Minibinder variants against a DUF4433 domain-containing protein

The target is a DUF4433 domain-containing protein from Pseudomonadota.

Target sequence: GRGVQQRSNDEIVILVSSLYRVEQLGLPFVFTNAHAYPDWTDYYSDLASLHQIDWAILQRRDFKRDPDDPRKMERYQAEALIHGYLLITGLLGIMCYTDTTKERIEQDIAARGLALPVHARPRWYFQ

Starting binder sequence: MKFIRARFLPNKPGYFILKLRKKALREIIENQEKQSITEEAVRNSELSDEQKRKIEKAFEKKLQ

The two are predicted to dock like this:
């Protein structure tokens, strides 16, 4: 039911960063134009190649397979692959489901002397 | 080789997200010098050995 879904969402947090931040930190990375599994997937290490990702399909949020476009769902799963260790200080923000969780995370962050934005964004949990 | 797999945000090219359990994030905050997001994210890898080798080869080229 809806209550179970909302409670389940509140147990998950969404961490945000960027390849620009990763590059600034000196961490090696690649990214792909589709799910990393298929042999036809291409790998890039130059941020100028971000245009190779099908941003339009990501923005449409159309998750249905299309017999006339058999690679559609794999392109939807384009991904960033970051080598090494990413510490919490490498994040740009945290999204969570409820204001209660937001306040709790903010307290934990402040207690450790960290400065990291935290926002309650329930819309980020809907597909 | 350990790596993070992250999905891109649709409307902000170059930005990505990771999902973790709230409890795991709290542990990372408490132990920030000893625990990394990378270690938590690695447990969810579902790649074949061939795909792992492809990723490792791509990282090796980047490092040269």
């Amino acid at each position: 039911g809806r209550g179970v879904q909302q409670r389940s969402n509140d147990e998950i947090v969404i961490l945000v960063s960027s390849l620009y931040r990763v590059e600034q930190l000196g961490l090696p990375f690649v990214f792909t134009n589709a799910h990393a599994y298929p042999d036809w997937t291409d790998y890039y290490s130059d941020l100028a190649s971000l245009h190779q990702i099908d941003w339009a399909i990501l923005q449409r949020r159309d998750f249905k397979r299309d017999p006339d476009d058999p690679r559609k769902m794999e392109r939807y799963q384009a991904e960033a692959l970051i080598h090494g260790y990413l510490l919490i200080t490498g994040l740009l923000g945290i999204m969570c489901y409820t204001d209660t969780t937001k306040e709790r995370i903010e307290q934990d962050i402040a207690a450790r002397g960290l400065a990291l934005p935290v926002h309650a964004r329930p819309r980020w949990y809907f597909q | 080789m350990k790596f993070i797999r992250a999905r891109f945000l649709p409307n902000k090219p170059g930005y990505f997200i990771l999902k973790l359990r709230k409890k795991a994030l709290r542990e990372i905050i408490e132990n920030q010098e000893k625990q990394s997001i990378t270690e938590e994210a690695v447990r969810n890898s579902e790649l074949s050995d061939e795909q792992k080798r492809k990723i490792e080869k791509a990282f090796e080229k980047k490092l040269q």

Every structure and effect described here is a computed prediction, not a measurement.

The first candidate puts isoleucine in place of the binder's Gln35, a loop residue grazing target Leu87, and valine in place of Lys62, which hydrogen-bonds to target Ser45 from the second helix. In the modelled complex, this variant binds more favorably than the start and becomes the running best. Ile35 nestles against target Leu15, Leu86, Leu87 and Leu91, and Val62 meets target Pro28. Added nonpolar contact at either site may explain the gain.

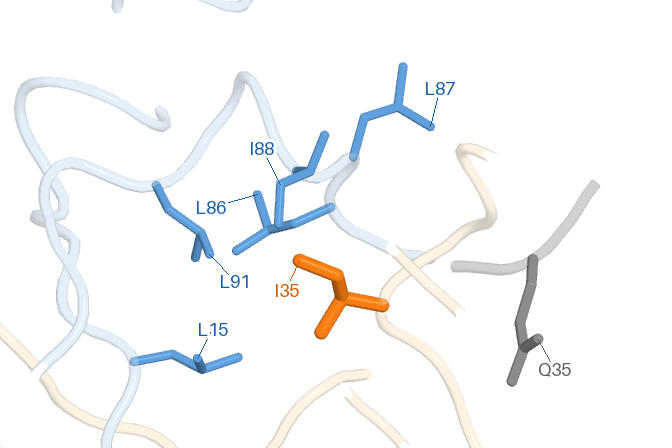
Isoleucine in place of Gln35 near target Leu15, Leu86, Leu87 and Leu91, with the old binder overlaid on the new pose, the old side chain gray, the new one orange and target residues blue. Here and below, any dashes link polar atoms that lie close in one sampled model; the text follows the consensus of the predictions, so the two can differ.

The next candidate has leucine in place of Phe3, asparagine in place of Phe16, arginine in place of Ile29 and leucine in place of Ser48. On the target, Phe3 touches Leu81, Phe16 a patch including Leu19, Val22 and Ile82, and Ile29 both Ile88 and Ile109, while Ser48 skims Tyr37. This set is flagged as probably far looser than the running best. Asn16 retains only a backbone hydrogen bond, and Arg29 trades its packing for a salt bridge to target Asp108. Uncovering hydrophobic surface is the likely cost.

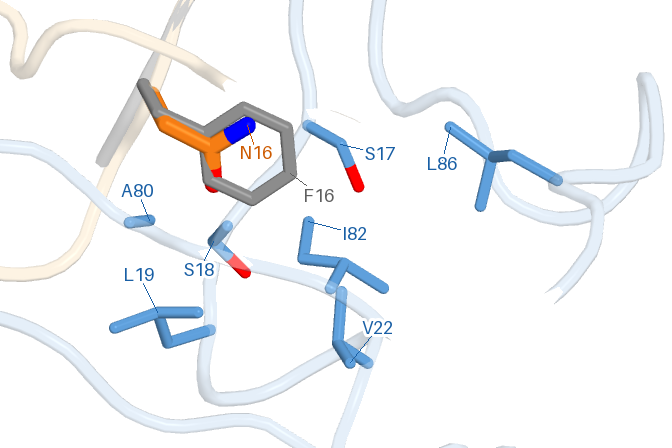
Asparagine in place of Phe16, with target Ser17, Leu19, Val22 and Ile82.

Alanine goes in place of Lys19, tyrosine in place of Lys22, asparagine in place of Ile35 and isoleucine in place of Phe59. The old residues contact, respectively, target Ile12, Asp10 and Thr101, the leucines around Leu86, and a patch comprising Phe29, Val30 and Leu81 through His83. The variant shows no predicted gain or loss and is not kept. Tyr22 and Asn35 hydrogen-bond to target Asp108 and Arg112, perhaps offsetting lost packing.

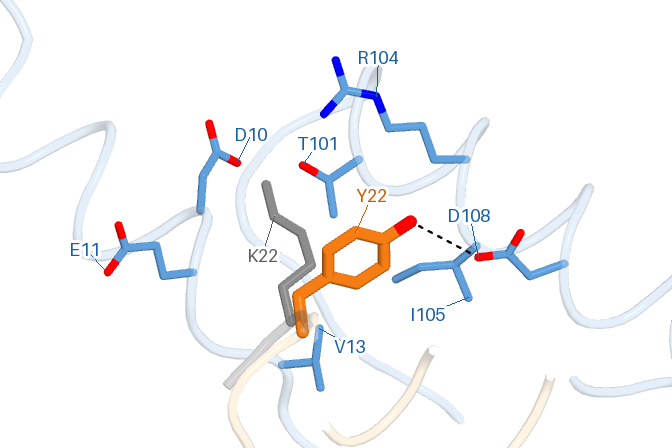
Tyrosine in place of Lys22, with target Asp10, Glu11, Ile105 and Asp108.

Another candidate puts methionine in place of Pro13, lysine in place of Gly14, histidine in place of Phe16 and phenylalanine in place of Ser36. Pro13 rests on target Trp55, Gly14 pairs with the backbone of target Leu19, Phe16 fills its hydrophobic patch, and Ser36 has no regular partner. The computed binding call is a large loss. Met13 makes little contact, Lys14 loses that backbone pairing, and His16 misses target Val22, Ile82 and Leu86. A more polar residue at position 16 is again a suspect, though not tested alone.

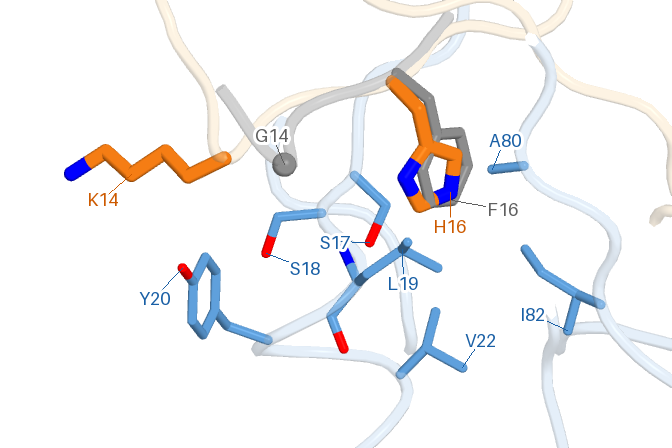
Histidine in place of Phe16 and lysine in place of Gly14, with target Ser18, Leu19, Val22 and Ile82.

Proline in place of Ser36 alters only that unengaged loop position. The mutation is a predicted gain for binding and is carried forward. Pro36 lies against target Tyr85, while binder Ile37 gains contact with target Leu15 and a backbone hydrogen bond to target Leu86. Proline restricts the backbone and may hold the loop in a shape that seats its neighbor.

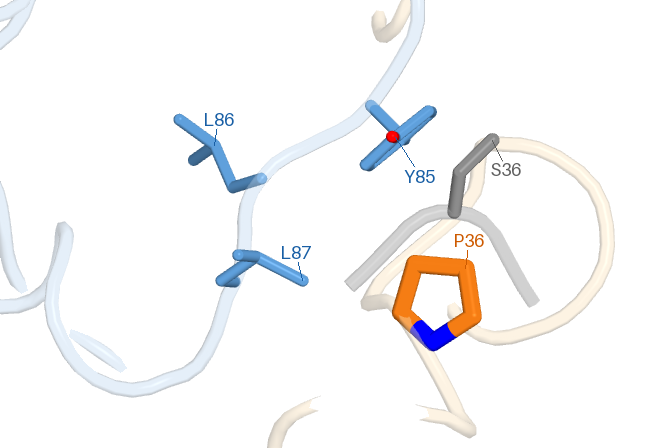
Proline in place of Ser36 near target Tyr85, Leu86 and Leu87, with the old binder overlaid on the new pose.

Tyrosine in place of Phe3 comes with isoleucine in place of Phe59. Both phenylalanines touch target Leu81, from the first strand and second helix respectively. When the pair is introduced, the modelled complex is weaker than the running best. Tyr3 reaches target Ile82 and His83, but Ile59 lets go of both, and of target Phe29, while picking up target Tyr43. Poorer coverage by the smaller side chain may contribute.

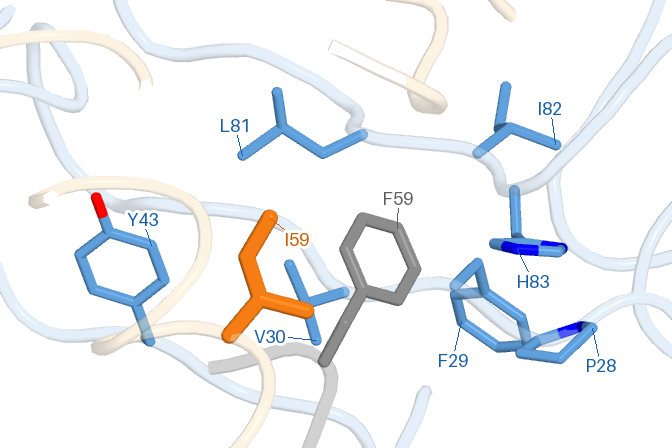
Isoleucine in place of Phe59, with target Phe29, Val30, Tyr43, Leu81 and His83.

Lysine in place of Arg26 changes a first-helix residue that forms a salt bridge with target Asp108, close to the like charge of target Arg104. In the prediction, this variant binds less favorably than the running best. Lys26 keeps both relationships. Binder Ile29 slips off target Arg112, but the contacts offer no clear explanation.

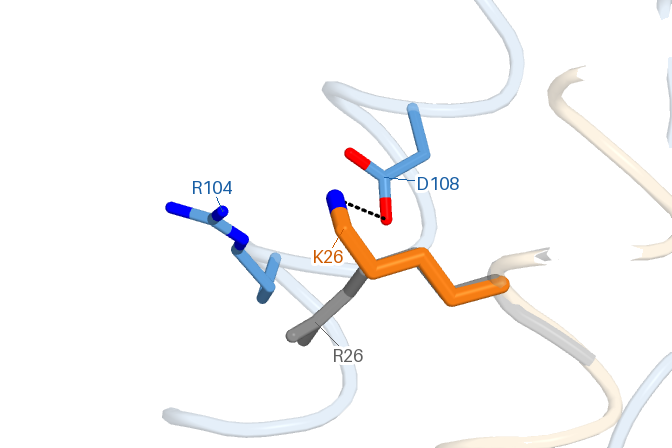
Lysine in place of Arg26, with target Arg104 and Asp108.

Next come valine in place of Ile17, which touches target Ile14, and histidine in place of Lys54, which hydrogen-bonds to target Tyr37 and pairs with the charge of target Asp39. The pair is flagged as probably looser than the running best in the model. Val17 keeps its partner, whereas His54 hardly reaches the target. Histidine is shorter and mostly uncharged, so the lost polar contacts are a plausible cause.

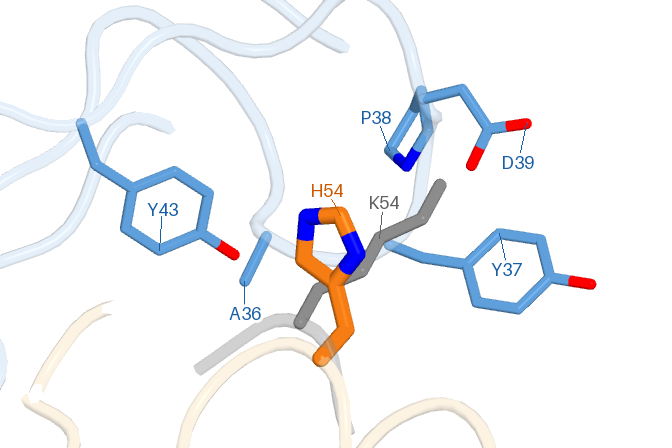
Histidine in place of Lys54, with target Tyr37, Asp39 and Tyr43.

Leucine in place of Ile37 reshapes a loop side chain seated among target Leu15, Leu86 and Leu91. The variant is dropped, as it is predicted to bind worse. Leu37 loses target Leu91 and the backbone hydrogen bond to target Leu86. The two side chains are equal in size, which suggests that shape matters here.

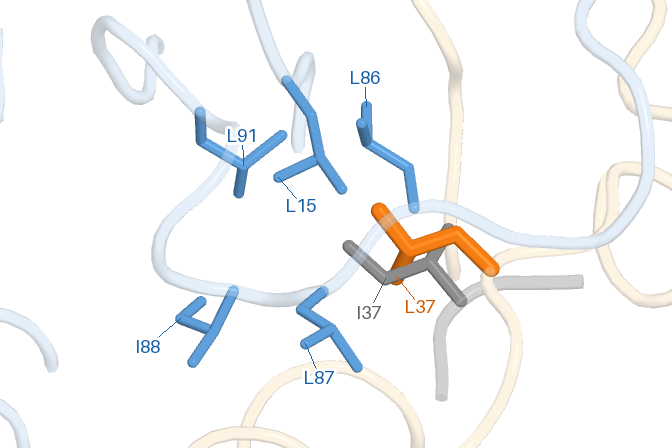
Leucine in place of Ile37, with target Leu15, Leu86 and Leu91.

The following candidate has arginine in place of Ile17, isoleucine in place of Leu18, valine in place of Ile37 and isoleucine in place of Phe59. The first two positions lie along target Ile14 and Leu15, Ile37 sits in the leucine cluster, and Phe59 covers the patch around target Val30. The predicted binding call is a loss. Arg17 still touches target Ile14 and Ile18 keeps its backbone pairing, but Val37 shifts to target Gly84 and Tyr85, and Ile59 leaves part of its patch. Reduced hydrophobic packing probably contributes.

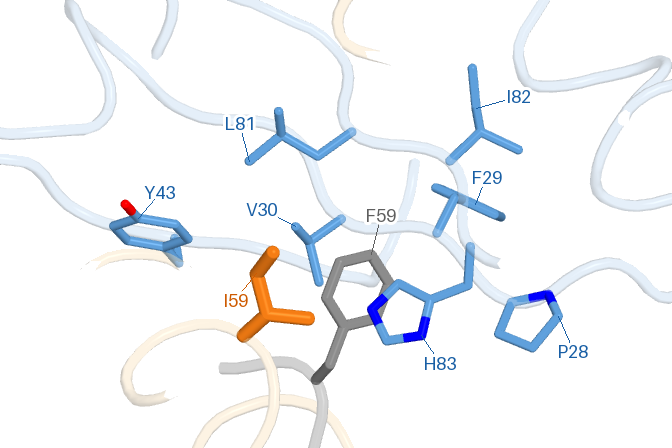
Isoleucine in place of Phe59, with target Val30, Tyr43, Leu81 and Ile82.

Valine in place of Arg5 changes a first-strand residue lying across target Glu79 and Leu81. The mutation is a computed loss for binding. Val5 touches the same residues, so the contacts do not explain it. Arg5 forms a salt bridge with target Glu79 in several other models, hinting that its charge helps.

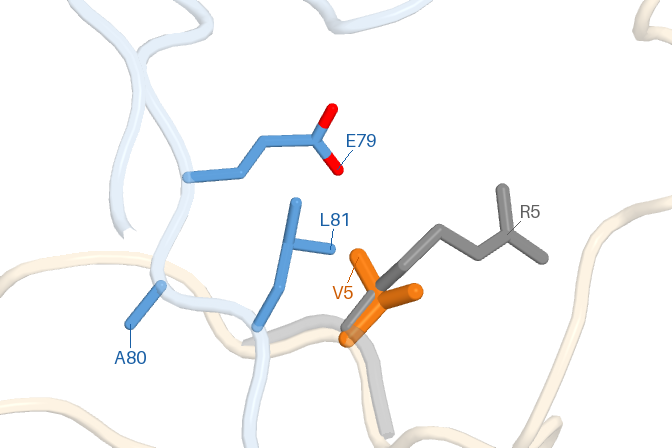
Valine in place of Arg5, with target Glu79, Ala80 and Leu81.

Lysines go in place of Arg5 and Arg26, phenylalanine in place of Leu18 and leucine in place of Ile55. On the target, the arginines meet Glu79 and Asp108, Leu18 touches Leu15, and Ile55 touches Ala36 and Leu81. When these are introduced, the complex is predicted to be weaker. Lys5 forms a salt bridge with target Glu79 and Phe18 extends to target Leu86 and Leu91, but binder Phe16 loses target Leu86. Lys26, already unfavorable alone, could account for the result.

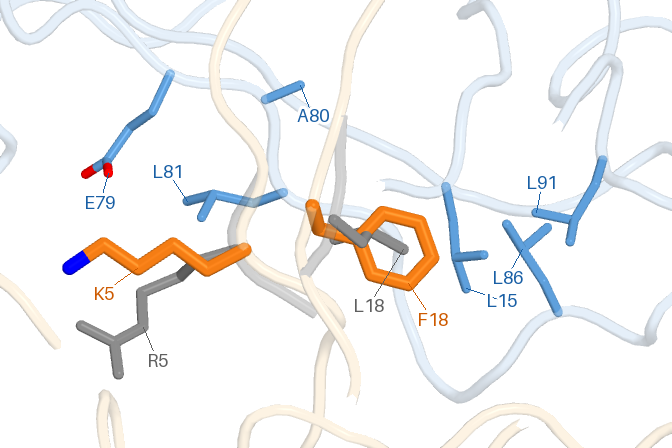
Phenylalanine in place of Leu18 and lysine in place of Arg5, with target Leu15, Glu79, Leu86 and Leu91.

Leucine in place of Ile4, which touches target Tyr85 and Leu86, accompanies alanine in place of Lys19, which lies on target Ile12. In the computed complex, this variant binds less favorably than the running best. Leu4 keeps those contacts and adds packing against target Ile82, while Ala19 scarcely reaches its partner. Losing lysine's long carbon chain may be the cost.

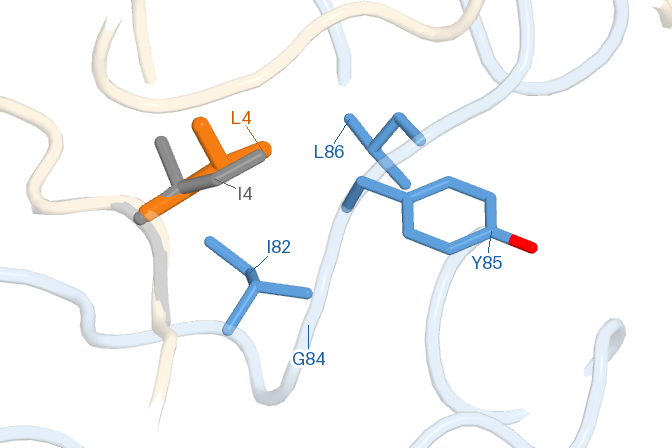
Leucine in place of Ile4, with target Ile82, Tyr85 and Leu86.

Threonine in place of Phe3 and tyrosine in place of Ile37 alter residues that meet target Leu81 and the leucine cluster, respectively. The prediction flags this pair as probably looser than the running best. Thr3 retains its contact, but Tyr37 leaves the cluster and hydrogen-bonds to target Gly84. Its ring may fit poorly where isoleucine sits.

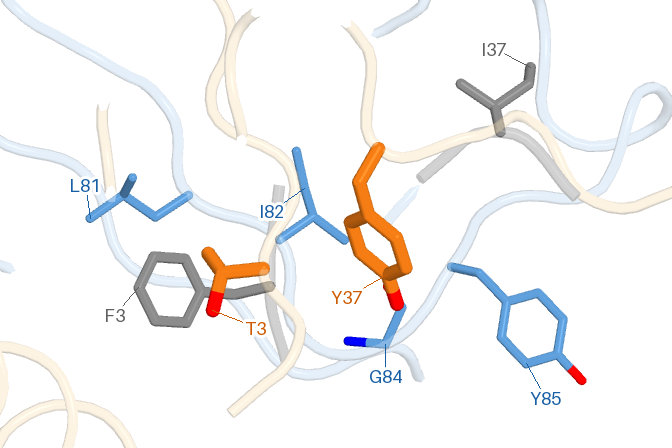
Tyrosine in place of Ile37 and threonine in place of Phe3 near target Leu81, Gly84 and Tyr85, with the old binder overlaid on the new pose.

Tyrosine in place of Leu20 changes a second-strand residue that pairs with the backbone of target Val13 and leans on target Leu15. The variant is dropped, with worse binding expected. Tyr20 keeps both contacts, but binder Leu25 and Ile29 lose target Ile105 and Arg112, respectively. The larger ring may nudge the first helix out of position.

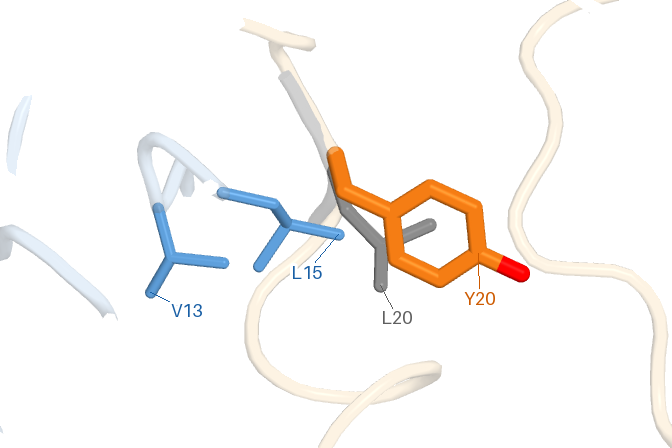
Tyrosine in place of Leu20, with target Val13 and Leu15.

Glutamates go in place of Ile17 and Gln51, glutamine in place of Ile35 and lysine in place of Arg43. Ile17 touches target Ile14, and Gln51 touches target Ala36 and Tyr37. Arg43 has no lasting contact, nor does Ile35 with Pro36 present. The computed binding call is a gain, and this becomes the running best. Glu51 hydrogen-bonds to target His35, Lys43 reaches target Ile12, Glu17 stays on target Ile14, and Gln35 remains free. Either new contact may help, but no mutation is isolated.

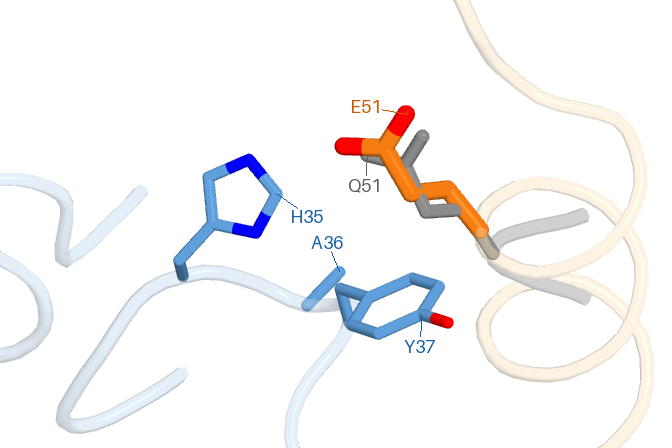
Glutamate in place of Gln51, with target His35, Ala36 and Tyr37.

The next candidate has glutamate in place of Pro10, tyrosines in place of Arg21 and Phe59, and arginine in place of Lys22. On the target, Pro10 touches Leu58 and Gln59, Arg21 skims Ile12, Lys22 pairs with Asp10, and Phe59 covers the Val30 patch. The set is a predicted loss for binding. Glu10 gains a salt bridge to target Arg61, but Arg22 approaches the like charge of target Arg104, and Tyr59 trades packing against target Leu81 and Ile82 for hydrogen bonds to the target backbone. Repulsion or a buried hydroxyl may outweigh the additions.

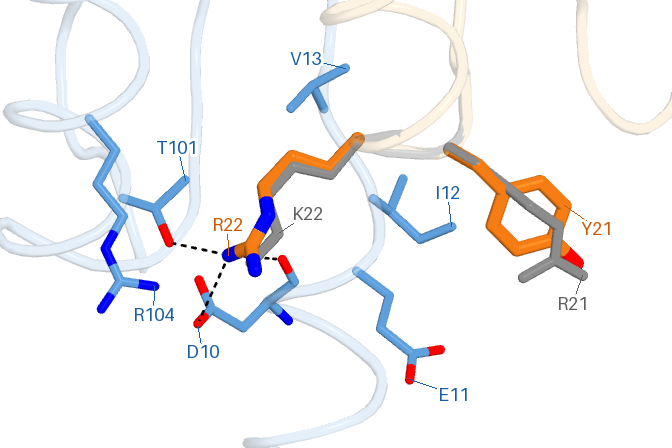
Arginine in place of Lys22 and tyrosine in place of Arg21, with target Asp10, Ile12, Thr101 and Arg104.

Leucine goes in place of Ile4, lysine in place of Arg7, proline in place of Arg21 and isoleucine in place of Val62. Ile4 rests on target Tyr85 and Leu86, while the others make only glancing contact. When these are introduced, predicted binding is about the same, and the running best stands. Leu4 loses target Tyr85 and Ile62 settles against target Pro28 and Val30, so small changes may cancel.

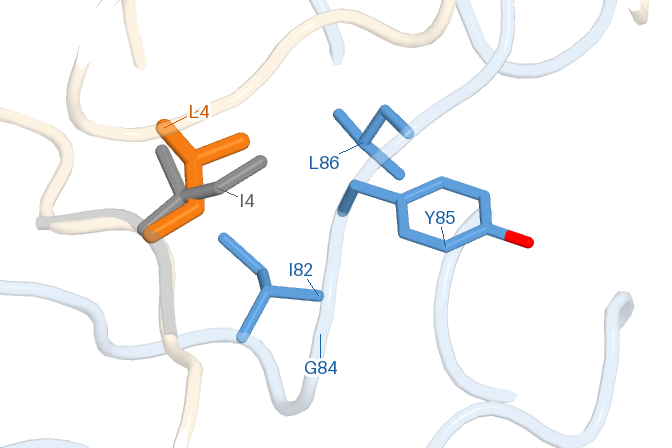
Leucine in place of Ile4, with target Ile82, Gly84, Tyr85 and Leu86.

Leucine in place of Thr38, which brushes target Tyr85, comes with valine in place of Phe59, on the target's Val30 patch. In the modelled complex, this variant binds far less favorably than the running best. Val59 loses target Phe29, Ile82 and His83, and Leu38 meets target Leu86 as binder Ile4 leaves it. An underfilled patch and displaced packing could both contribute.

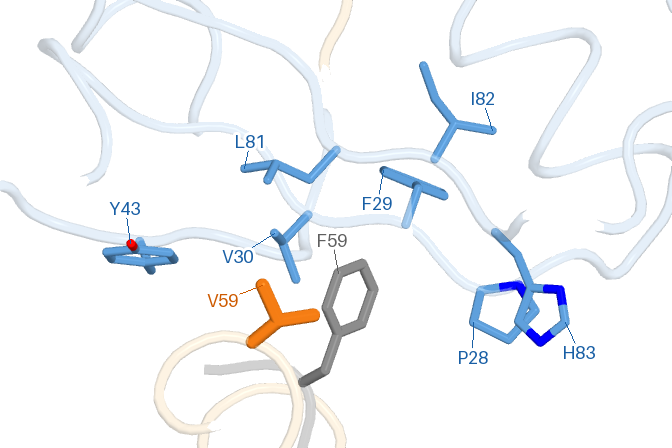
Valine in place of Phe59, with target Phe29, Val30, Ile82 and His83.

The best design overall carries Glu17, Pro36, Lys43, Glu51 and Val62, with position 35 back to glutamine. It is predicted to bind far better than the start, with a confidently modelled interface.

Final binder sequence: MKFIRARFLPNKPGYFELKLRKKALREIIENQEKQPITEEAVKNSELSDEEKRKIEKAFEKVLQ

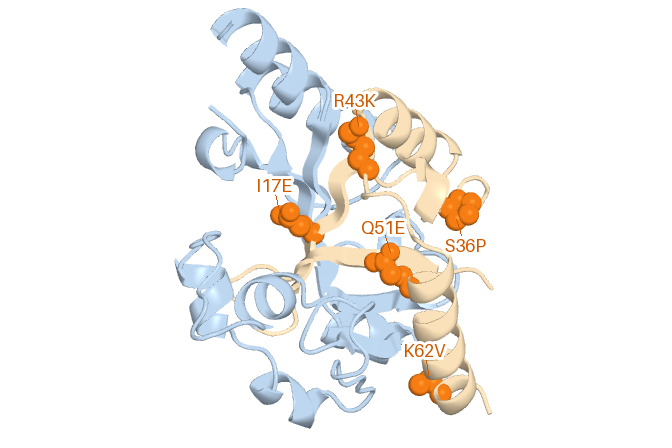
The final complex, with the target pale blue, the binder pale orange and side chains that differ from the start as orange spheres.

The predictions favor a binder whose strands pair with the target backbone along Ala80 to Ile82 and Val13 to Ser17, anchored by hydrophobic side chains. These include binder Phe16 against target Leu19, Val22 and Ile82, Phe59 against target Phe29, Val30 and Leu81, and Ile37 against target Leu86 and Leu91, with Pro36 beside it. Binder Phe8 near target Trp55, and Leu25 and Ile29 along the target helix bearing Ile105, also pack extensively, though none is tested alone.

Around this core, the favored design places Arg26 by target Asp108, Arg5 near target Glu79, Lys22 by target Asp10, Lys54 by target Asp39 and Glu51 by target His35. Single mutations argue against valine at binder position 5, tyrosine at 20, lysine at 26 and leucine at 37. Combined mutations suggest, less directly, avoiding polar residues at 16 and smaller side chains at 59, although one candidate with Ile59 breaks even.